Fitting a nanobody to a Clostridial ribonuclease P protein

A phenylalanine stands out from a helix of the target, the protein component of ribonuclease P from Clostridia, beside a sheet bordered by lysines and arginines. A nanobody is modelled against this patch. All structures and binding effects here come from computation, not measurement.

The target sequence: MKNALKREKDFNYVFNKGKRVGCRTLTMVYAKSNELKVGFCVSKKHGKAVKRNYVKRVLRSAFHEYSKTLGDYYIAFIPKIRDTYCLKEISKDMQYLFSKENLFK

The starting nanobody: QVQLVESGGGLVQPGGSLRLSCAASGFDFDFINMYWVRQAPGKGPEWLSHMSGFFGFTKYTDSVKGRFTISRDNAKNTLYLQMNSLKPDDTAVYYCVARLAGQTGIKYWGQGTQVTVSS

In silico complex, binder last:
């Protein structure tokens, strides 16, 4: 995935310096940066490997809708624990969080 | 609400071992940086060890390096400190600390557990 958070130092920056905001399906942690990068924090509590990969795909698909309209931030998403993860619902929640925190250009 | 509850302290002879536990609730434990801090009588707090939330990297202060081991069990939302080769100088109240994101780096502390190393 292009624009992925990968390095531990970048995750540490976001989690140590960033702002945490939650909604029904997601927690978002974000910090101002010189580029846009995103990470999807999915753990064994979200399910087995197949389900975790599916959840990551839903999150990536939803985020891609907004990637060109966002400013320069490092962003980490932590999905809430749920039985099902719907693209439409996740996308609406992402838009809400980006709007609420004024992350759009 | 964030809660951190330490346990496993007690009286132990020099050279002995203890394992401290910190039961956590009220936050996304798996992804949060966690710390062990101790405070001996008449001294300021000493930040002993931390474990990063996402990648699990560990760091130790020189005074405990090689003797203490930080670990976590995400399934149980529990942080541990294995303390070996204990010395009288290790006598202190031991605190579990969580660092959640915020403008100033908000830290949450447990109530502490007493460790006493004495003959």
């Amino acid at each position: 995935m292009k624009n992925a958070l990968k390095r531990e130092k970048d995750f540490n920056y976001v989690f140590n310096k960033g702002k945490r905001v939650g909604c029904r399906t997601l927690t978002m942690v974000y910090a101002k940066s010189n580029e846009l990068k995103v990470g999807f924090c999915v753990s064994k509590k979200h399910g087995k490997a197949v389900k975790r990969n599916y959840v990551k795909r839903v999150l990536r698909s939803a985020f891609h809708e907004y990637s060109k309209t966002l400013g320069d931030y490092y962003i980490a998403f932590i999905p809430k624990i749920r039985d099902t993860y719907c693209l439409k619902e996740i996308s609406k929640d992402m838009q809400y969080l980006f709007s609420k925190e004024n992350l759009f250009k | 609400q964030v809660q951190l509850v330490e346990s496993g302290g007690g009286l132990v002879q020099p050279g002995g071992s203890l394992r401290l536990s910190c039961a956590a609730s009220g936050f996304d434990f798996d992804f949060i940086n966690m710390y062990w801090v101790r405070q001996a009588p008449g001294k300021g707090p000493e930040w002993l060890s931390h474990m990063s939330g996402f990648f699990g990297f560990t760091k130790y202060t020189d005074s405990v390096k090689g003797r203490f081991t930080i670990s976590r069990d995400n399934a149980k939302n529990t942080l541990y400190l294995q303390m070996n080769s204990l010395k009288p100088d290790d006598t202190a109240v031991y605190y579990c600390v969580a660092r959640l994101a915020g403008q100033t780096g908000i830290k949450y502390w447990g109530q502490g557990t007493q460790v006493t190393v004495s003959s």

Numbering runs sequentially along each chain, not by an antibody scheme. Every mutation is in the nanobody, and each mutant is compared with the parent, the best design so far, which stays in place until something beats it.

Ala101 in CDR3 rests against the target's Phe15. If we mutate Ala101 to Leu, does predicted binding go down? Yes, it drops. The mutant has no reliable pose, so its contacts are unknown. Leucine suits an aromatic neighbour chemically, but there may be too little room for it here.

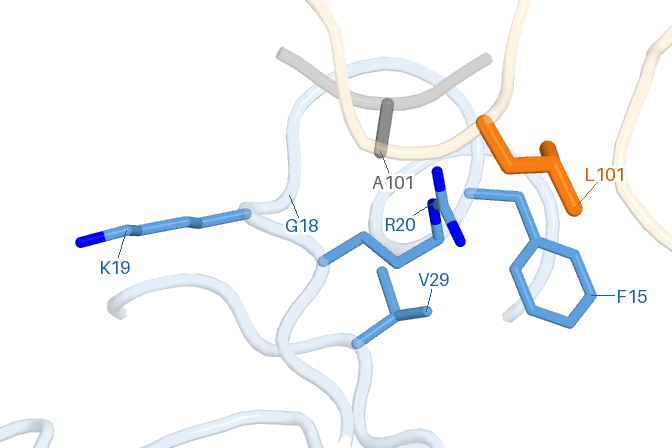
Ala101 to Leu near target Phe15, Gly18 and Arg20, with the old side chain gray, the new one orange and target residues blue. Here and below, any dashes link polar atoms that lie close in one sampled model; the text counts only contacts that most of the models share.

In CDR2, Phe54 packs against target Phe11 and Cys41, and Phe55 against target Arg7 and Glu8; in CDR3, Arg99 leans on target Asn16. Should we expect Phe54 to Tyr, Phe55 to Glu and Arg99 to His to leave binding intact, or change it? Change it, for the worse, says the prediction. No convincing complex emerges. A glutamate near the target's Glu8 could be repelled, though the three mutations cannot be separated.

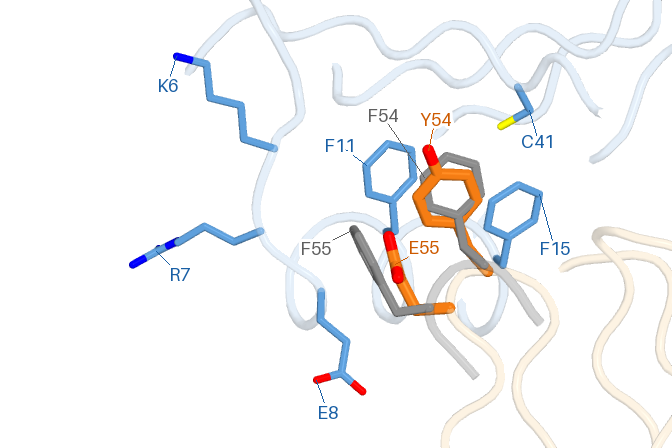
Phe54 to Tyr and Phe55 to Glu, with target Arg7, Glu8, Phe11 and Cys41.

Leu100 in CDR3 only grazes the target's Phe15. Suppose someone swaps Leu100 to Pro: would that be an upgrade? No, a predicted downgrade, with no trustworthy pose. So faint a contact explains little; proline may instead distort the loop by restricting its backbone.

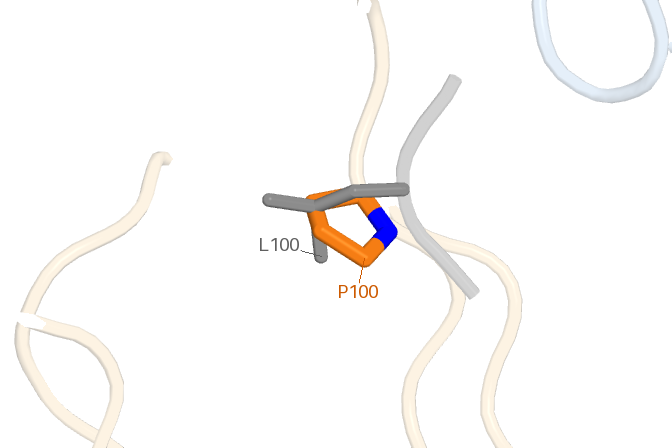
Leu100 to Pro laid onto the parent's pose, with no target residue close enough to draw.

Gly102 in CDR3 makes a backbone-to-backbone hydrogen bond with the target's Gly18. Can you say whether Gly102 to Asp raises predicted binding? It doesn't; it lowers it, and the placement becomes uncertain. An acid looks attractive near the target's Lys19 and Arg20, but such a close backbone approach may depend on having no side chain.

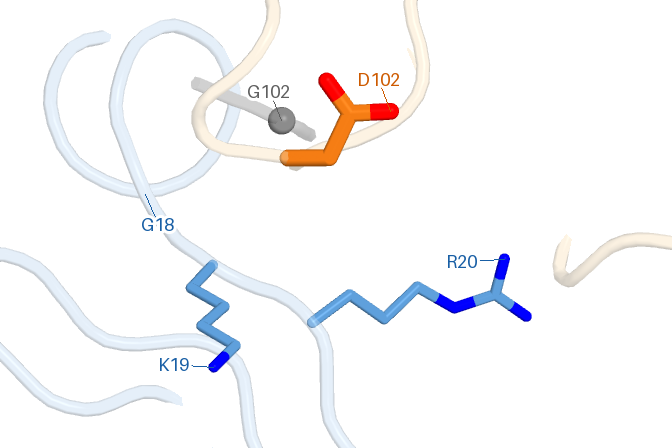
Gly102 to Asp beside target Gly18, Lys19 and Arg20.

Phe31 in CDR1 nestles among target Phe15, Cys41, Val42, Ser43 and Ile78, while Arg99 touches target Asn16 and Ala101 target Phe15. With Phe31 to Tyr, Arg99 to Leu and Ala101 to Ser, does the mutant gain or lose affinity? It loses a great deal of predicted affinity and finds no dependable pose. Two hydroxyls arrive at largely nonpolar contacts, a plausible cost, but this mutant alone cannot assign blame.

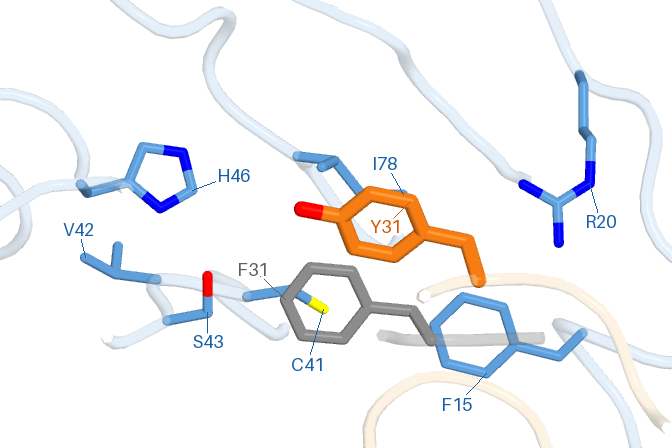
Phe31 to Tyr among target Phe15, Cys41, Val42, Ser43 and Ile78.

Ile32 in CDR1 just brushes the target's Arg20. Is the binder improved by Ile32 to Arg? It appears not; modelled binding worsens sharply, and no credible pose remains. A long, positive side chain near the target's arginine may be repelled, or may disturb the loop that presents the binder's Phe31.

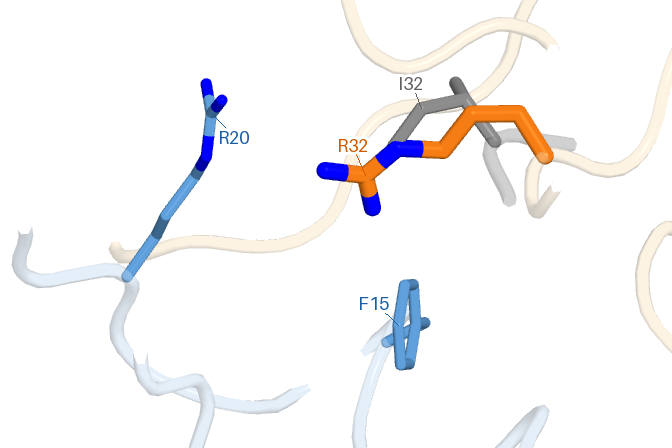
Ile32 to Arg near target Phe15 and Arg20.

Asp30 in CDR1 hydrogen-bonds to target Ser43 and forms a salt bridge with target Lys45, packing against both. Its neighbour Asn33 hydrogen-bonds to target Asn16. If we introduce Asp30 to Ser and Asn33 to Thr, does predicted binding go down? Yes, steeply, and the model cannot place the mutant with confidence. Serine has no charge to offer the lysine, a likely cost, although the threonine may contribute too.

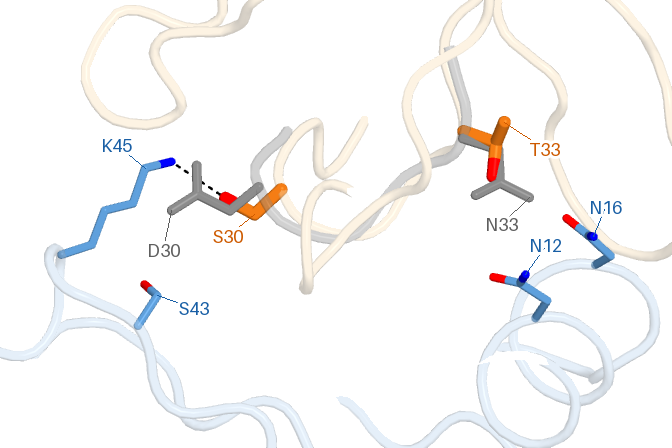
Asp30 to Ser and Asn33 to Thr, with target Asn12, Asn16, Ser43 and Lys45.

Consider Phe31 again, lying between the target's Phe15 and its sheet at Cys41 and Ile78. Should we expect Phe31 to Ile to leave binding intact, or change it? Change it, much for the worse in the prediction, with no settled pose. Isoleucine is also hydrophobic, so the pocket seems to select for shape: a short, branched side chain is a poor stand-in for a flat ring.

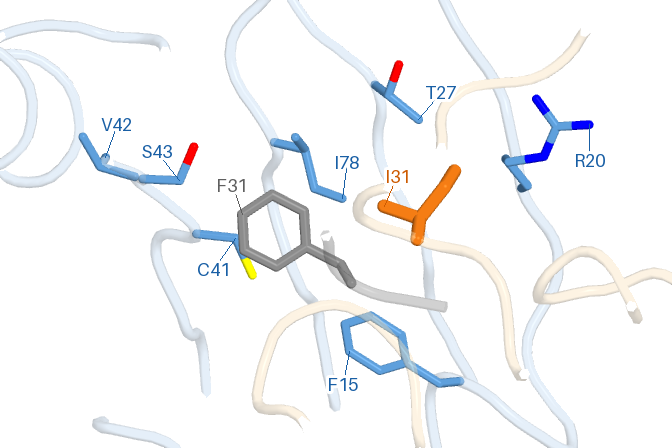
Phe31 to Ile among target Phe15, Cys41, Val42, Ser43 and Ile78.

Asp28 in CDR1 forms a salt bridge with target Arg20 and touches target Ile78. Ile32 skims the same arginine, and Gln103 in CDR3 has no lasting contact. Suppose we swap Asp28 to Phe, Ile32 to Val and Gln103 to Glu: would that be an upgrade? Yes, a predicted upgrade, and this mutant becomes the parent. Phe28 packs against target Lys45, His46, Ile78 and Ile81, while Val32 makes no steady contact. Glu103 takes over the salt bridge to target Arg20, and the backbone of Ala101 gains a hydrogen bond to that residue, although Phe31 loses touch with target Ile78. The combination seems to cover more nonpolar surface while keeping the arginine paired, but no single mutation can be credited.

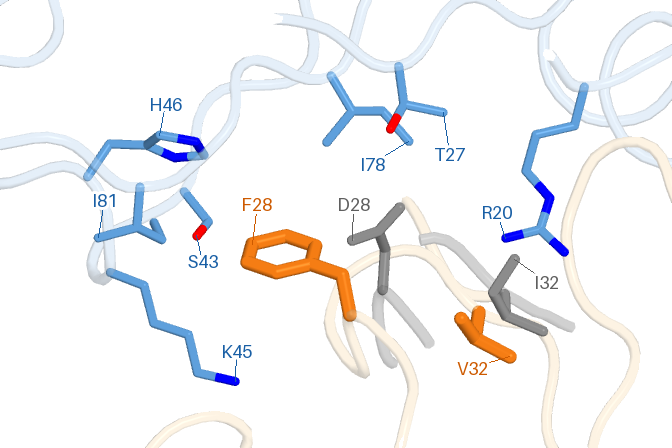
Asp28 to Phe and Ile32 to Val, with target Arg20, Lys45, His46, Ile78 and Ile81.

In this parent, Phe31 packs against target Cys41, Val42 and Ser43. Can you say whether Phe31 to Tyr, by itself, raises predicted binding? It doesn't; it lowers it greatly, leaving no reliable pose. One added hydroxyl is enough, perhaps because it finds neither space nor a partner. With the isoleucine result, this suggests a pocket closely matched to phenylalanine.

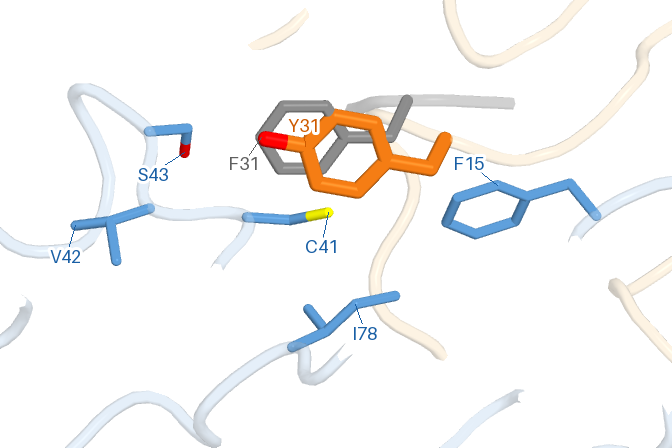
Phe31 to Tyr beside target Phe15, Cys41, Val42, Ser43 and Ile78.

Phe57 in CDR2 lies against the target's Glu8. Does the Phe57 to Thr mutant gain or lose affinity? It gains predicted affinity and becomes the parent. Thr57 still packs on that glutamate and adds a hydrogen bond, so a hydroxyl probably suits the carboxylate better than a ring does. Elsewhere, Phe31 regains target Ile78, Phe55 reaches target Phe11 and Asn33 bonds to target Asn16, while Glu103 loses its salt bridge.

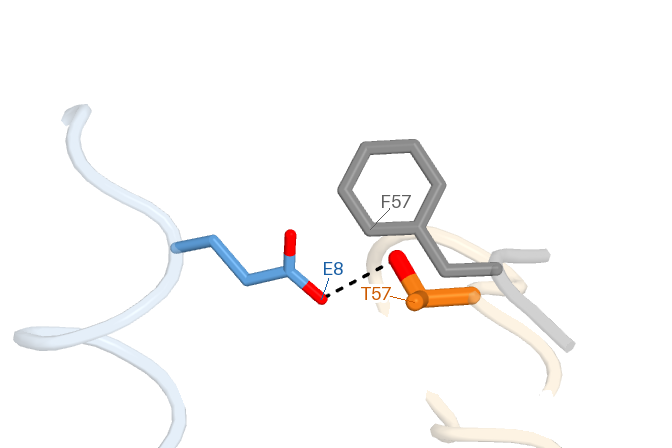
Phe57 to Thr beside target Glu8.

Phe29 in CDR1 barely reaches target Lys45, Asp30 holds target Ser43 and Lys45, and Phe55 covers target Arg7, Glu8 and Phe11. Is the binder improved by Phe29 to Tyr, Asp30 to Ser and Phe55 to Gln? It appears not; computed binding worsens badly, and the pose is uncertain. This is another large loss involving serine at position 30, which points toward the salt bridge without isolating it. Losing the ring at 55 could matter as well.

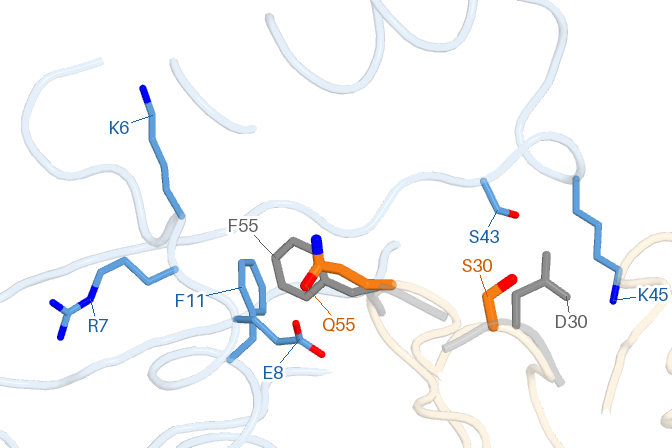
Phe55 to Gln and Asp30 to Ser laid onto the parent's pose, with target Arg7, Glu8, Phe11, Ser43 and Lys45.

Phe54 now touches target Phe11, Phe15 and Cys41. If we mutate Phe54 to Leu, does predicted binding go down? No, it holds about steady, and the parent is kept. Leu54 retains target Phe11 and Cys41 but not Phe15, and the binder's Phe55 slips off target Arg7. This spot appears to accept nonpolar bulk without needing a ring.

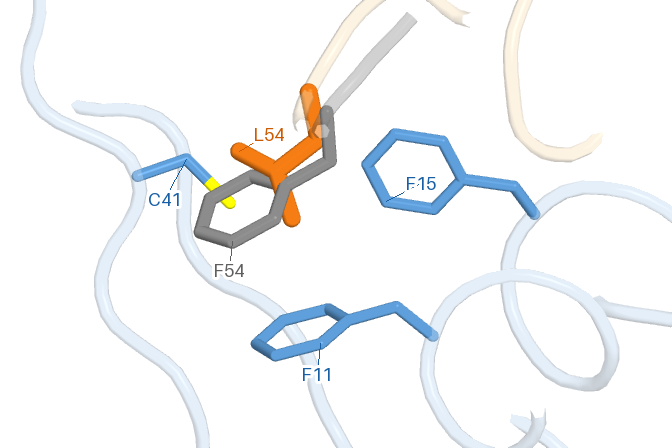
Phe54 to Leu with target Phe11, Phe15 and Cys41.

Phe31 currently sits against target Cys41, Val42, Ser43 and Ile78. Should we expect Phe31 to Glu to leave binding intact, or change it? Change it, with a large predicted loss and no convincing pose. Although the target is rich in positive charge, this pocket is mostly nonpolar, and glutamate would probably pay to shed its water while filling the space poorly.

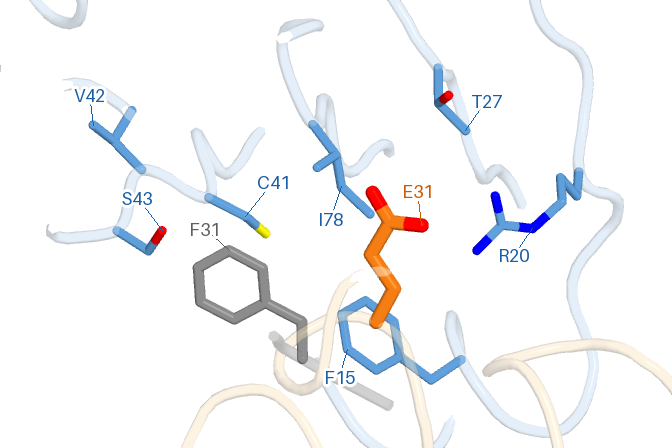
Phe31 to Glu laid onto the parent's pose, among target Phe15, Cys41, Val42, Ser43 and Ile78.

Phe54 packs on target Phe11, Phe15 and Cys41, and Thr104 in CDR3 hydrogen-bonds to the backbone of target Asn16. Suppose we swap Phe54 to Met and Thr104 to Pro: would that be an upgrade? Yes, a predicted upgrade, and both pass into the new parent. Met54 keeps the same two target partners that leucine did, and Pro104 packs on target Lys17. Glu103 recovers its salt bridge with target Arg20, while Asn33 loses its bond to target Asn16. Methionine may mould to the surface, or proline may steady CDR3; their shares are unknown.

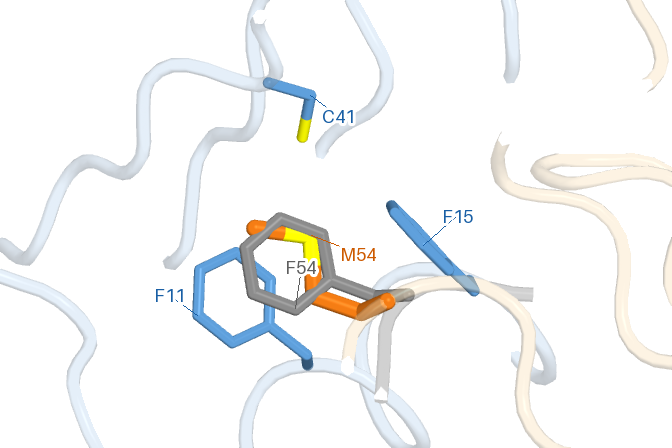
Phe54 to Met with target Phe11, Phe15 and Cys41.

Phe55 rests on target Glu8 and Phe11, and Leu100 lightly touches target Phe15 and Arg20. Can you say whether Phe55 to Leu with Leu100 to Tyr raises predicted binding? It doesn't; it lowers it markedly. Leu55 keeps only target Glu8. Tyr100 packs on target Asn12, Phe15 and Asn16 and bonds through its backbone to target Arg20, and Arg99 trades packing on target Asn16 for a hydrogen bond. Ala101, however, loses both its contacts, with target Phe15 and Arg20. The tyrosine may gain its contacts by displacing the loop, though the smaller residue at 55 could also be responsible.

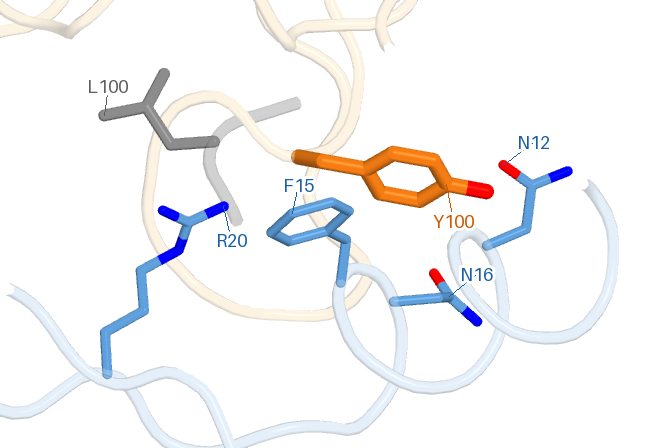
Leu100 to Tyr with target Asn12, Phe15, Asn16 and Arg20.

Ser52 in CDR2 hydrogen-bonds to target Glu8, Phe55 packs on target Glu8 and Phe11, and Arg99 on target Asn16. With Ser52 to Asp, Phe55 to Trp and Arg99 to Tyr, does the mutant gain or lose affinity? It loses predicted affinity, by a wide margin. Asp52 bonds to target Asn12 but presses its charge close to target Glu8. Trp55 extends to target Lys6 and Arg7, and Tyr99 bonds to the backbone of target Asn16. Ala101 and Gly102 shift toward target Gly18, giving up their backbone bonds with target Arg20 and, for Gly102, Phe15. Charge repulsion and a shifted CDR3 plausibly outweigh the added contacts.

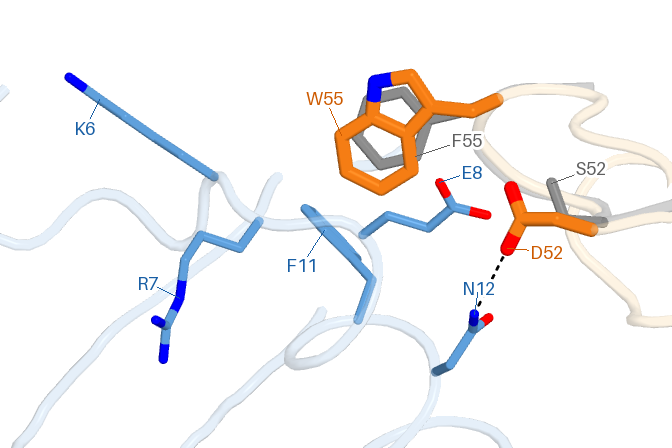
Phe55 to Trp and Ser52 to Asp, with target Lys6, Arg7, Glu8, Phe11 and Asn12.

The best design overall carries Asp28 to Phe, Ile32 to Val, Phe54 to Met, Phe57 to Thr, Gln103 to Glu and Thr104 to Pro. It is predicted to bind far better than the starting nanobody, with a confidently modelled interface.

Its sequence: QVQLVESGGGLVQPGGSLRLSCAASGFFFDFVNMYWVRQAPGKGPEWLSHMSGMFGTTKYTDSVKGRFTISRDNAKNTLYLQMNSLKPDDTAVYYCVARLAGEPGIKYWGQGTQVTVSS

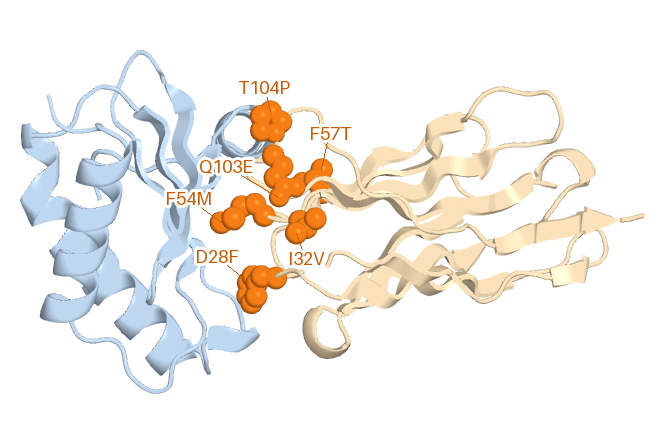
The whole final complex, target pale blue and binder pale orange, with side chains that differ from the start as orange spheres.

What does this target want from a binder? The predictions most clearly favor phenylalanine at binder position 31, against target Cys41, Val42, Ser43 and Ile78; tyrosine, isoleucine and glutamate each fare far worse. Beside it, they favor Phe28 over target His46, Ile78 and Ile81, and Asp30 paired with target Lys45, though both are tested only in combinations. The binder's framework Asn74 and Asn77 also hydrogen-bond to that lysine.

In CDR2, the predictions favor small hydroxyl side chains at 52 and 57 facing target Glu8, a nonpolar residue at 54 against target Phe11 and Cys41, and keeping Phe55. In CDR3, they favor small Ala101 and Gly102, whose backbones bond to target Arg20 and Phe15, along with Glu103 for that arginine and Pro104 against target Lys17. They argue against acids near target Glu8, arginine at binder position 32, proline at 100 and larger side chains at 101 or 102, and they give little reason to add contacts that pull CDR3 from its backbone pairing.